Scientist: The target is the bacterial thiosulfate sulfurtransferase GlpE: MAKNHSPRFLEIVNSAKSRVPECTVQDVKSRRDKGEEFILIDVREDKEFNKGRIPGAIHLGKGIIERDVEQLVPDTSTLLILYCGGGFRSALAADNLQTMGYTNVISMDGGFSGWKSADYEIETE

The starting antibody Fv, numbered sequentially along each chain, is: VH: QVQLVQSGAEVKKPGSSVKVSCKASGYTFTNHTISWVRQAPGQGLEYLGYILPRSGNTNYNDKFKGRVTITADKSTSTAYMELSSLRSEDTAVYYCARLVLLGTGGSRAVWGQGTMVTVSS VL: DVVMTQSPLSLPVTLGQPASISCRSSQSVNERYANLLLYWFQQRPGQSPRRLIYKASKLDSGVPDRFSGSGSGTDFTLKISRVEAEDVGVYYCMQLHKGQLTFGQGTKLEIK

Structure prediction before any mutation:
Amino acid sequence: MAKNHSPRFLEIVNSAKSRVPECTVQDVKSRRDKGEEFILIDVREDKEFNKGRIPGAIHLGKGIIERDVEQLVPDTSTLLILYCGGGFRSALAADNLQTMGYTNVISMDGGFSGWKSADYEIETE
Amino acid sequence: QVQLVQSGAEVKKPGSSVKVSCKASGYTFTNHTISWVRQAPGQGLEYLGYILPRSGNTNYNDKFKGRVTITADKSTSTAYMELSSLRSEDTAVYYCARLVLLGTGGSRAVWGQGTMVTVSS
Amino acid sequence: DVVMTQSPLSLPVTLGQPASISCRSSQSVNERYANLLLYWFQQRPGQSPRRLIYKASKLDSGVPDRFSGSGSGTDFTLKISRVEAEDVGVYYCMQLHKGQLTFGQGTKLEIK
């Protein structure tokens, strides 16, 4: 995805980030290492997910997550951690899920790029 | 050292109720659903319902038609399953389990030891 | 209402030989999510069940690699490449659908 974002896009992302709790890639790694339960959601496009993902992530693309999340996660208090490439699309998605009544949604800042830069394990199958 | 420890065996008369406890240890109780599953002698596994302790939200198998009630006490890290209007066909081993269905954190599924409930006249 | 049908219900196997258990769901879930929602459990004699496989094909920690899961849509398979004595027990598939958990009838694996 493009790294050079338009000002109008940045405006809605920054607004969403003001309402959405965020975490770091290190926080997610730590939760996994401790065996904490949460649902990790990759909101990237199909082609991005198919090339590689964080191990155990389920795929709900940004364009369909609002339509489909309740089918998988009907309990709105479940801990959801959303990620994309850098943490922008996931902040927008998390904001919308909060509007839908999901009370425990976190966007992982740094996204899959940050995960790879930390040299953490990725899943390619 | 994740454990689910259940209350002891029960013998009940038809028409009464039973409440089985499931005490969790070794993990953060509010982070995982607790599911209840039973197994009649010589039979397969049957889902009763689950609870997410963080919210208290439950999901029940419609086949029990309101006879099952699942609760959780966050202060004692204990889940409870109560089955009312007992019949002889409710004789079974009742399990609680942390099944970790859609979770991604590397948590293992853990089952309690089971509680035998015998319903006889 | 989902019904999970396992075949066979009784599976006698010679030690060291392969075993295969099929599981069919009566209701198609969204095919995009079908594999996420399927699980396999093992129950050894006298023990509580344990999860073997999640997301249709992923082995749980500590499960030997002679176990494998496959399938998609409504049809799923558990395979054991070489049956060992410790594999005796009953195997259950289970599907998660809209918060409901449905187990198959179970397949009793025995050494003949």

Colleague: All the structures and binding effects we discuss come from computation rather than measurement.

Scientist: Heavy-chain Arg54, in CDR-H2, only grazes target Ser77, Leu79 and Asn104. Is the predicted effect of Arg54Gly on affinity enhancing, neutral or detrimental?

Colleague: Neutral. Glycine makes no lasting contact, which suggests the arginine adds little here. The starting design remains the reference, meaning the best so far, on which each variant is built and against which it is judged.

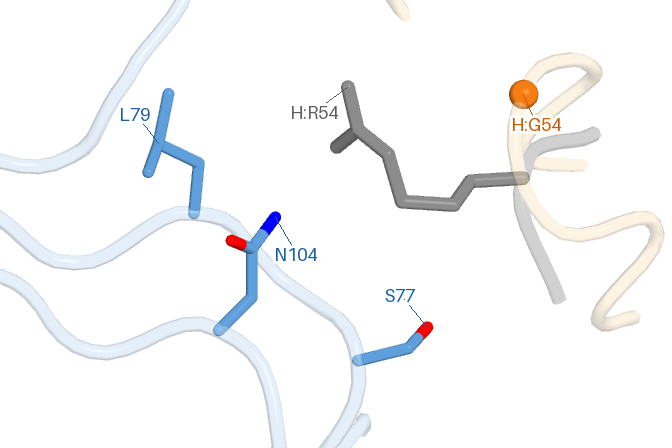
Heavy-chain Arg54Gly near target Ser77, Leu79 and Asn104, with the old residue gray, the new one orange and the target's residues blue. In every panel, a dashed line is a polar contact in that particular model; the text follows the consensus of the predictions, so the two can differ.

Scientist: Light-chain Lys98, in CDR-L3, brushes target Gln71 and Pro74. Is Lys98Leu predicted to improve on the reference?

Colleague: Yes, an improvement, and it is carried forward. Leucine rests against Gln71 on a target helix. A compact nonpolar side chain may settle on the glutamine's carbon atoms more readily than a flexible, charged lysine does.

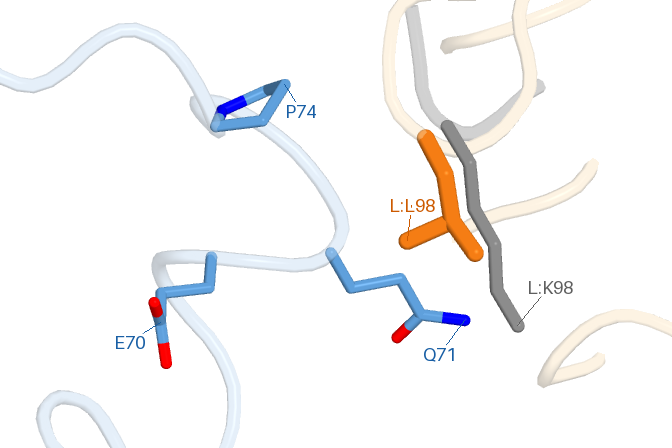
Light-chain Lys98Leu with target Glu70, Gln71 and Pro74.

Scientist: Light-chain Leu36, in CDR-L1, lies against Ile58 on a target strand. Does predicted binding get worse or better with Leu36Ile?

Colleague: Much worse, most likely, so leucine stays. The variant cannot be placed reliably on the target, leaving its contacts unknown. Isoleucine is the same size but branches closer to the backbone, so shape may matter as well as hydrophobicity.

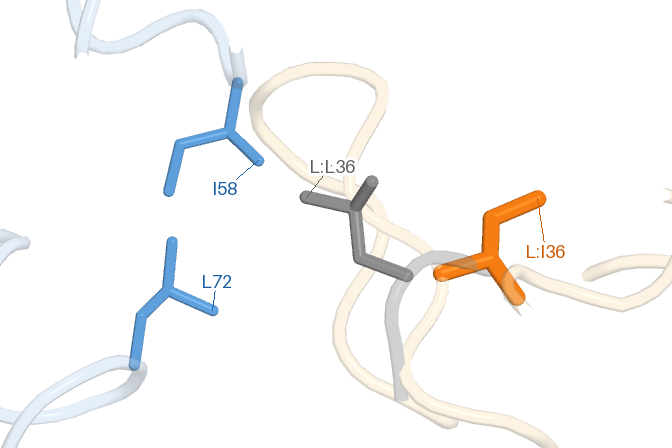
Light-chain Leu36Ile laid onto the reference pose, beside target Ile58 and Leu72.

Scientist: Heavy-chain Thr104, in CDR-H3, sits against target Leu40 and Gly56. Its hydroxyl hydrogen-bonds to the backbone of target Phe38 and Leu40, and its own backbone pairs with that of Phe38. What happens to binding with Thr104Val?

Colleague: Predicted binding improves, and this becomes the reference. Valine keeps the backbone pairing and the packing, and now also presses against Phe38. It has a methyl in place of the hydroxyl, so nonpolar contact seems worth more here than hydrogen bonds that must repay the cost of shedding water.

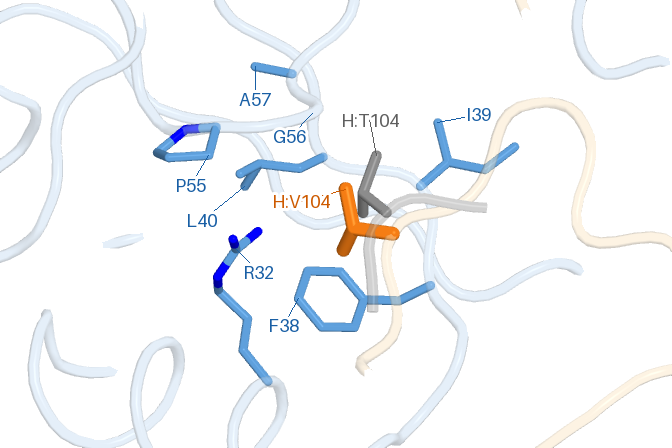
Heavy-chain Thr104Val among target residues including Phe38, Leu40 and Gly56.

Scientist: With heavy-chain Val104 nestled against target Phe38, Leu40 and Gly56, how would you classify Val104Tyr?

Colleague: Detrimental to predicted affinity, so valine stays. Tyrosine keeps the backbone pairing, hydrogen-bonds to target Arg32 and lies against Arg32, Pro55 and Gly56, but gives up the packing with Phe38 and Leu40. The ring is probably too large for the spot valine fills.

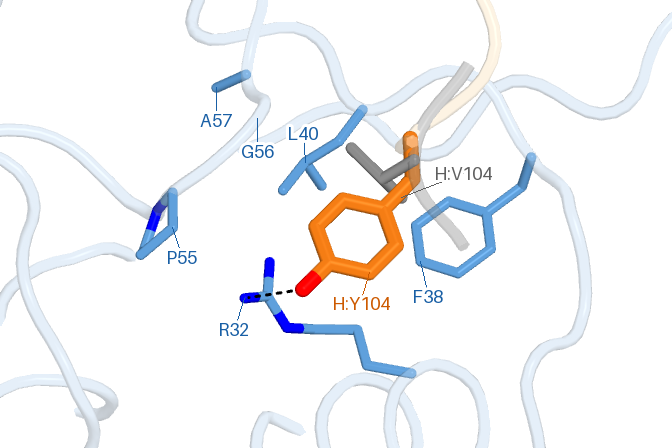
Heavy-chain Val104Tyr with target Arg32, Phe38, Leu40, Pro55 and Gly56.

Scientist: Light-chain Gly99, in CDR-L3, scarcely reaches target Pro74. Is Gly99Phe predicted to be an improvement?

Colleague: No, a large step backward. The ring meets target Glu70 and Pro74, but light-chain Leu98 comes off target Gln71, and light-chain Lys55 loses its hydrogen bond to the backbone of target Gly56. Accommodating the bulk may shift the whole light chain, and glycine is kept.

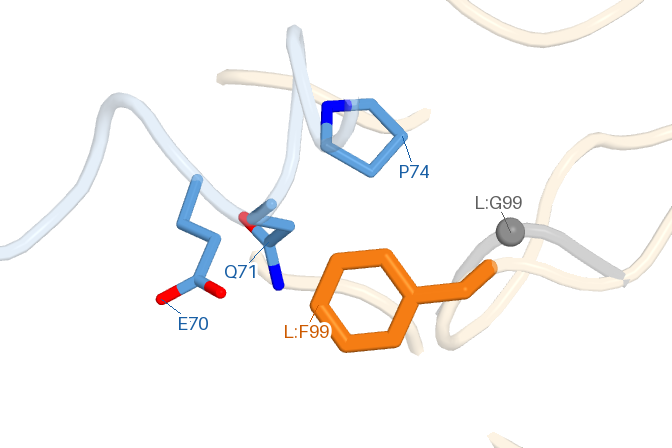
Light-chain Gly99Phe near target Glu70, Gln71 and Pro74, with the old binder laid onto the new pose.

Scientist: Back at light-chain Leu36, which contacts target Ile58, is binding expected to get worse or better with Leu36Val?

Colleague: Far worse, most likely, and no dependable binding geometry emerges. Valine and isoleucine both branch at the first side-chain carbon, and both fare badly. Leucine, which stays, may reach Ile58 or support the loop in a way that neither can.

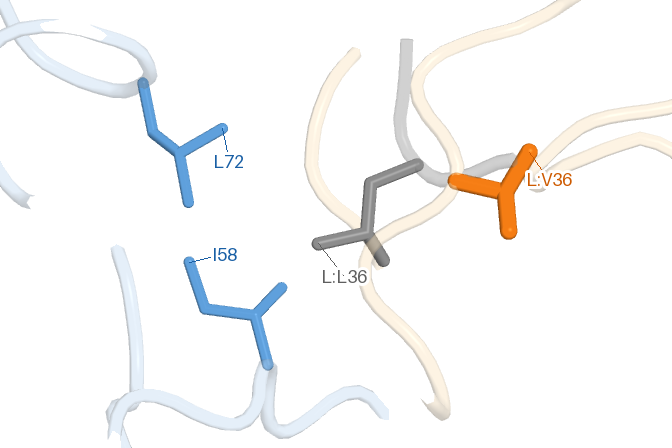
Light-chain Leu36Val laid onto the reference pose, beside target Ile58 and Leu72.

Scientist: Heavy-chain Tyr50, in CDR-H2, has only a glancing contact with target Asp75. What happens when the binder carries Tyr50Phe?

Colleague: Modelled binding deteriorates, so tyrosine stays. Phenylalanine still skims Asp75, while light-chain Lys55 loses its bond to target Gly56 and light-chain Lys58 its salt bridges to target Glu123 and Glu125. The local contacts don't explain why removing a hydroxyl has such distant effects.

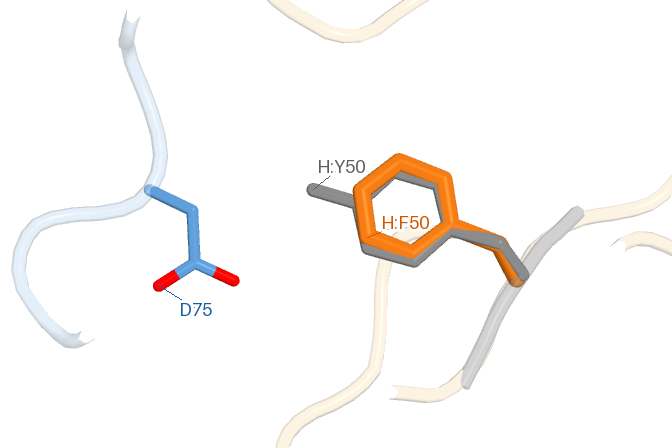
Heavy-chain Tyr50Phe beside target Asp75.

Scientist: Heavy-chain Asn31, in CDR-H1, grazes target Glu36 and Glu37, while light-chain Lys55, in CDR-L2, hydrogen-bonds to the backbone of target Gly56. Are heavy-chain Asn31Phe and light-chain Lys55His together enhancing, neutral or detrimental?

Colleague: Enhancing, by prediction, and both enter the reference. Phenylalanine lies against target Lys34 and Glu36, and its backbone pairs with that of Glu37. Heavy-chain Arg54 also gains a salt bridge to Glu36. The histidine has no stable contact, and light-chain Lys58 loses its bridge to target Glu125. A closer fit along this target loop plausibly outweighs the losses, but neither substitution can be credited alone.

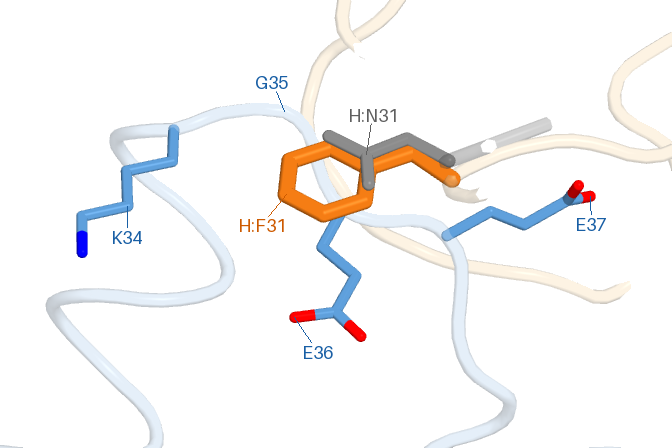
Heavy-chain Asn31Phe with target Lys34, Gly35, Glu36 and Glu37.

Scientist: Light-chain Arg32, in CDR-L1, forms a salt bridge with target Asp46. Is Arg32Tyr predicted to beat the reference?

Colleague: No, it falls far behind, with no trustworthy placement on the target. An uncharged tyrosine cannot replace the ion pair, which may help anchor this loop. Arginine stays.

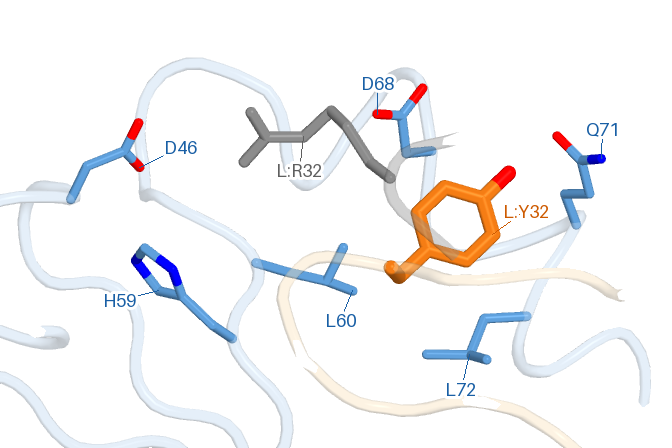
Light-chain Arg32Tyr with target residues including Asp46, His59 and Asp68.

Scientist: In the current reference, heavy-chain Tyr50 hydrogen-bonds to target Asp75. Does predicted binding get worse or better with Tyr50Asn?

Colleague: Most likely neither, so the reference stands. Asparagine makes no persistent contact, and the bridge from heavy-chain Arg54 to target Glu36 disappears, suggesting both interactions are dispensable. That cautions against blaming the Tyr50Phe result, on an earlier reference, simply on a missing bond to Asp75.

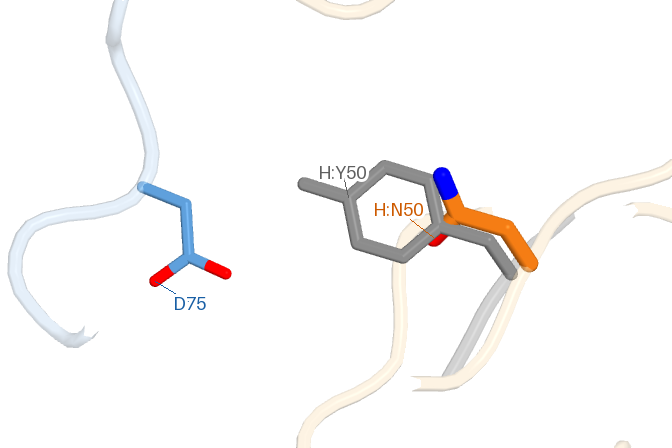
Heavy-chain Tyr50Asn beside target Asp75.

Scientist: Heavy-chain Ser55, in CDR-H2, hydrogen-bonds to target Ser77, and light-chain Asn30, in CDR-L1, lightly touches target Asp68 and Gln71. What happens with heavy-chain Ser55Asn plus light-chain Asn30Leu?

Colleague: Computed binding deteriorates sharply, and neither is kept. The complex is too uncertain to read contacts from. Asparagine might crowd the serine's site, or leucine might unsettle CDR-L1, but the two effects cannot be separated.

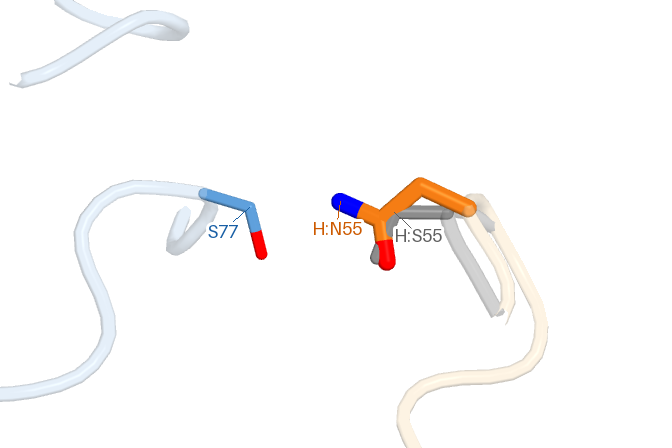
Heavy-chain Ser55Asn laid onto the reference pose, beside target Ser77.

Scientist: Heavy-chain Thr33, in CDR-H1, hydrogen-bonds through its backbone to target Glu37. Light-chain Tyr33, in CDR-L1, lies across target Leu60, Asp68 and Leu72 and hydrogen-bonds to Asp68. How would you classify heavy-chain Thr33Asn with light-chain Tyr33Lys?

Colleague: Strongly detrimental in the prediction, with no convincing bound arrangement, so both are dropped. Lysine could in principle pair with Asp68, but it lacks a broad ring to cover the two leucines. That is a plausible cause, though the heavy-chain substitution may contribute.

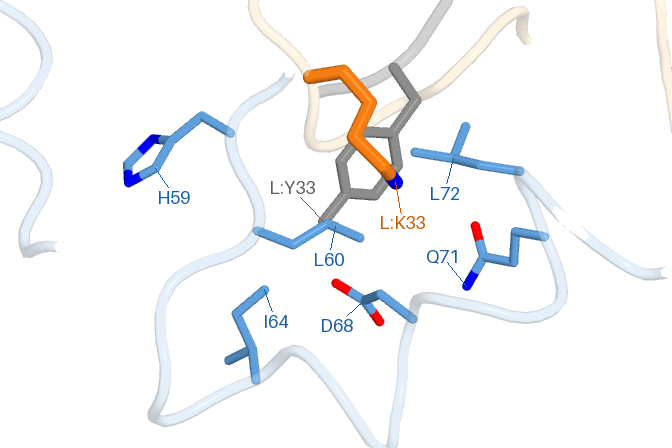
Light-chain Tyr33Lys laid onto the reference pose, among target residues including Leu60, Asp68 and Leu72.

Scientist: Heavy-chain Tyr50 bonds to target Asp75, and heavy-chain Arg54 bridges to target Glu36. Are Tyr50Asn and Arg54Lys together predicted to be an improvement?

Colleague: No, roughly equal, and the reference is unchanged. Asparagine again has no steady partner, while lysine maintains the bridge to Glu36. Tyr50Asn comes out level with or without that bridge, so the charge pair probably adds little.

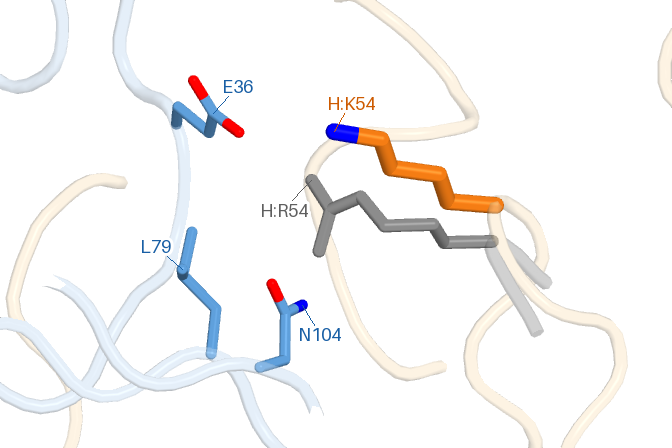
Heavy-chain Arg54Lys with target Glu36, Leu79 and Asn104.

Scientist: Heavy-chain Leu102, in CDR-H3, contacts target Ile39 and Leu72. Does modelled binding get worse or better with Leu102Val?

Colleague: Much worse, most likely, so leucine stays. Valine touches target Ile39 and Ile58 but leaves Leu72, which light-chain Leu36 picks up. Heavy-chain Phe31, Tyr50 and Arg54 lose their respective contacts with target Lys34, Asp75 and Glu36. The shorter side chain apparently cannot span the hydrophobic patch, and the interface may shift around it.

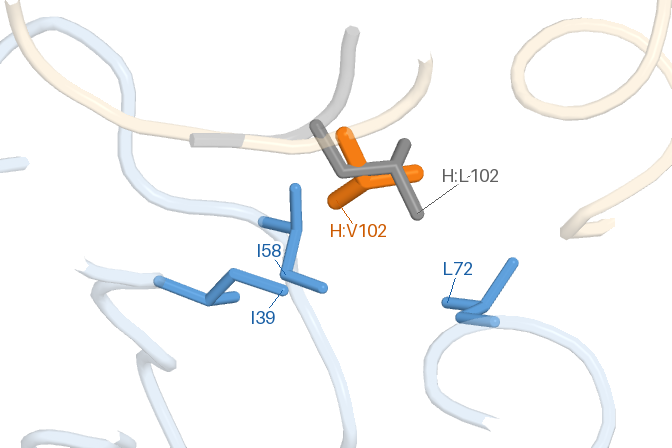
Heavy-chain Leu102Val with target Ile39, Ile58 and Leu72.

Scientist: Heavy-chain His32, in CDR-H1, rests on target Glu37 and hydrogen-bonds to it and to the backbone of target Gly35. Light-chain Ala34, in CDR-L1, has no regular target contact. What happens with heavy-chain His32Leu plus light-chain Ala34Asp?

Colleague: Predicted binding deteriorates severely, and the binder's position becomes uncertain, so neither is kept. Leucine cannot make histidine's side-chain hydrogen bonds, and aspartate adds negative charge to a loop facing acidic target residues. Either or both could be responsible.

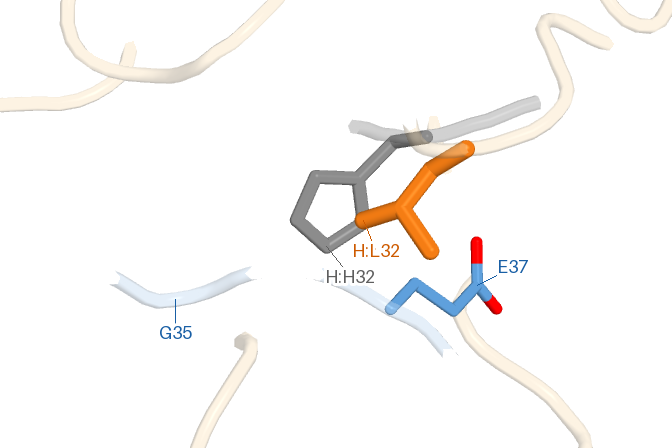
Heavy-chain His32Leu laid onto the reference pose, beside target Gly35 and Glu37.

Scientist: Which design is best overall?

Colleague: The one carrying heavy-chain Asn31Phe and Thr104Val with light-chain Lys55His and Lys98Leu. It has a confidently modelled interface and is predicted to bind far better than the start. Its sequence is: VH: QVQLVQSGAEVKKPGSSVKVSCKASGYTFTFHTISWVRQAPGQGLEYLGYILPRSGNTNYNDKFKGRVTITADKSTSTAYMELSSLRSEDTAVYYCARLVLLGVGGSRAVWGQGTMVTVSS VL: DVVMTQSPLSLPVTLGQPASISCRSSQSVNERYANLLLYWFQQRPGQSPRRLIYHASKLDSGVPDRFSGSGSGTDFTLKISRVEAEDVGVYYCMQLHLGQLTFGQGTKLEIK

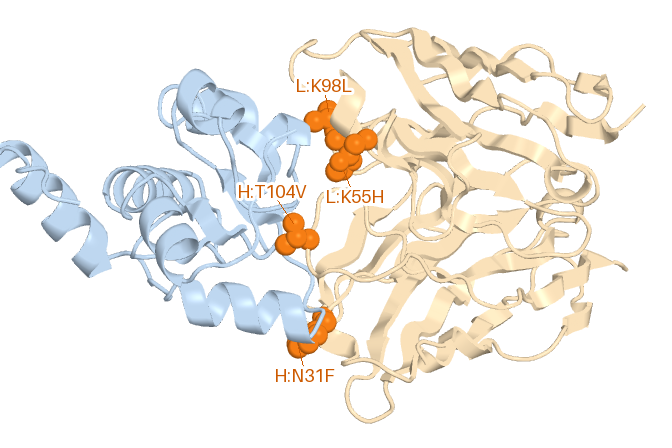
The whole final complex, with the target pale blue, the binder pale orange and the side chains that differ from the start as orange spheres.

Scientist: What does this target want from a binder?

Colleague: The predictions favor closely fitted nonpolar side chains at the core: leucine at heavy-chain 102 across target Ile39 and Leu72, leucine at light-chain 36 on target Ile58, and valine at heavy-chain 104 against target Phe38 and Leu40. Leucine also suits light-chain 98, beside target Gln71.

Around that core, they favor keeping light-chain Arg32 opposite target Asp46. Light-chain Tyr33 over target Leu60, Asp68 and Leu72, heavy-chain Phe31 and His32 along target Lys34 to Glu37, and heavy-chain Ser55 at target Ser77 also look useful, though that evidence comes from paired substitutions. Heavy-chain 50 and 54 are more forgiving, apart from phenylalanine at 50.

They argue against valine at heavy-chain 102, valine or isoleucine at light-chain 36, and bulky rings at heavy-chain 104 or light-chain 99. Even a conservative substitution can be costly in this core, and a new contact has to be weighed against those it displaces.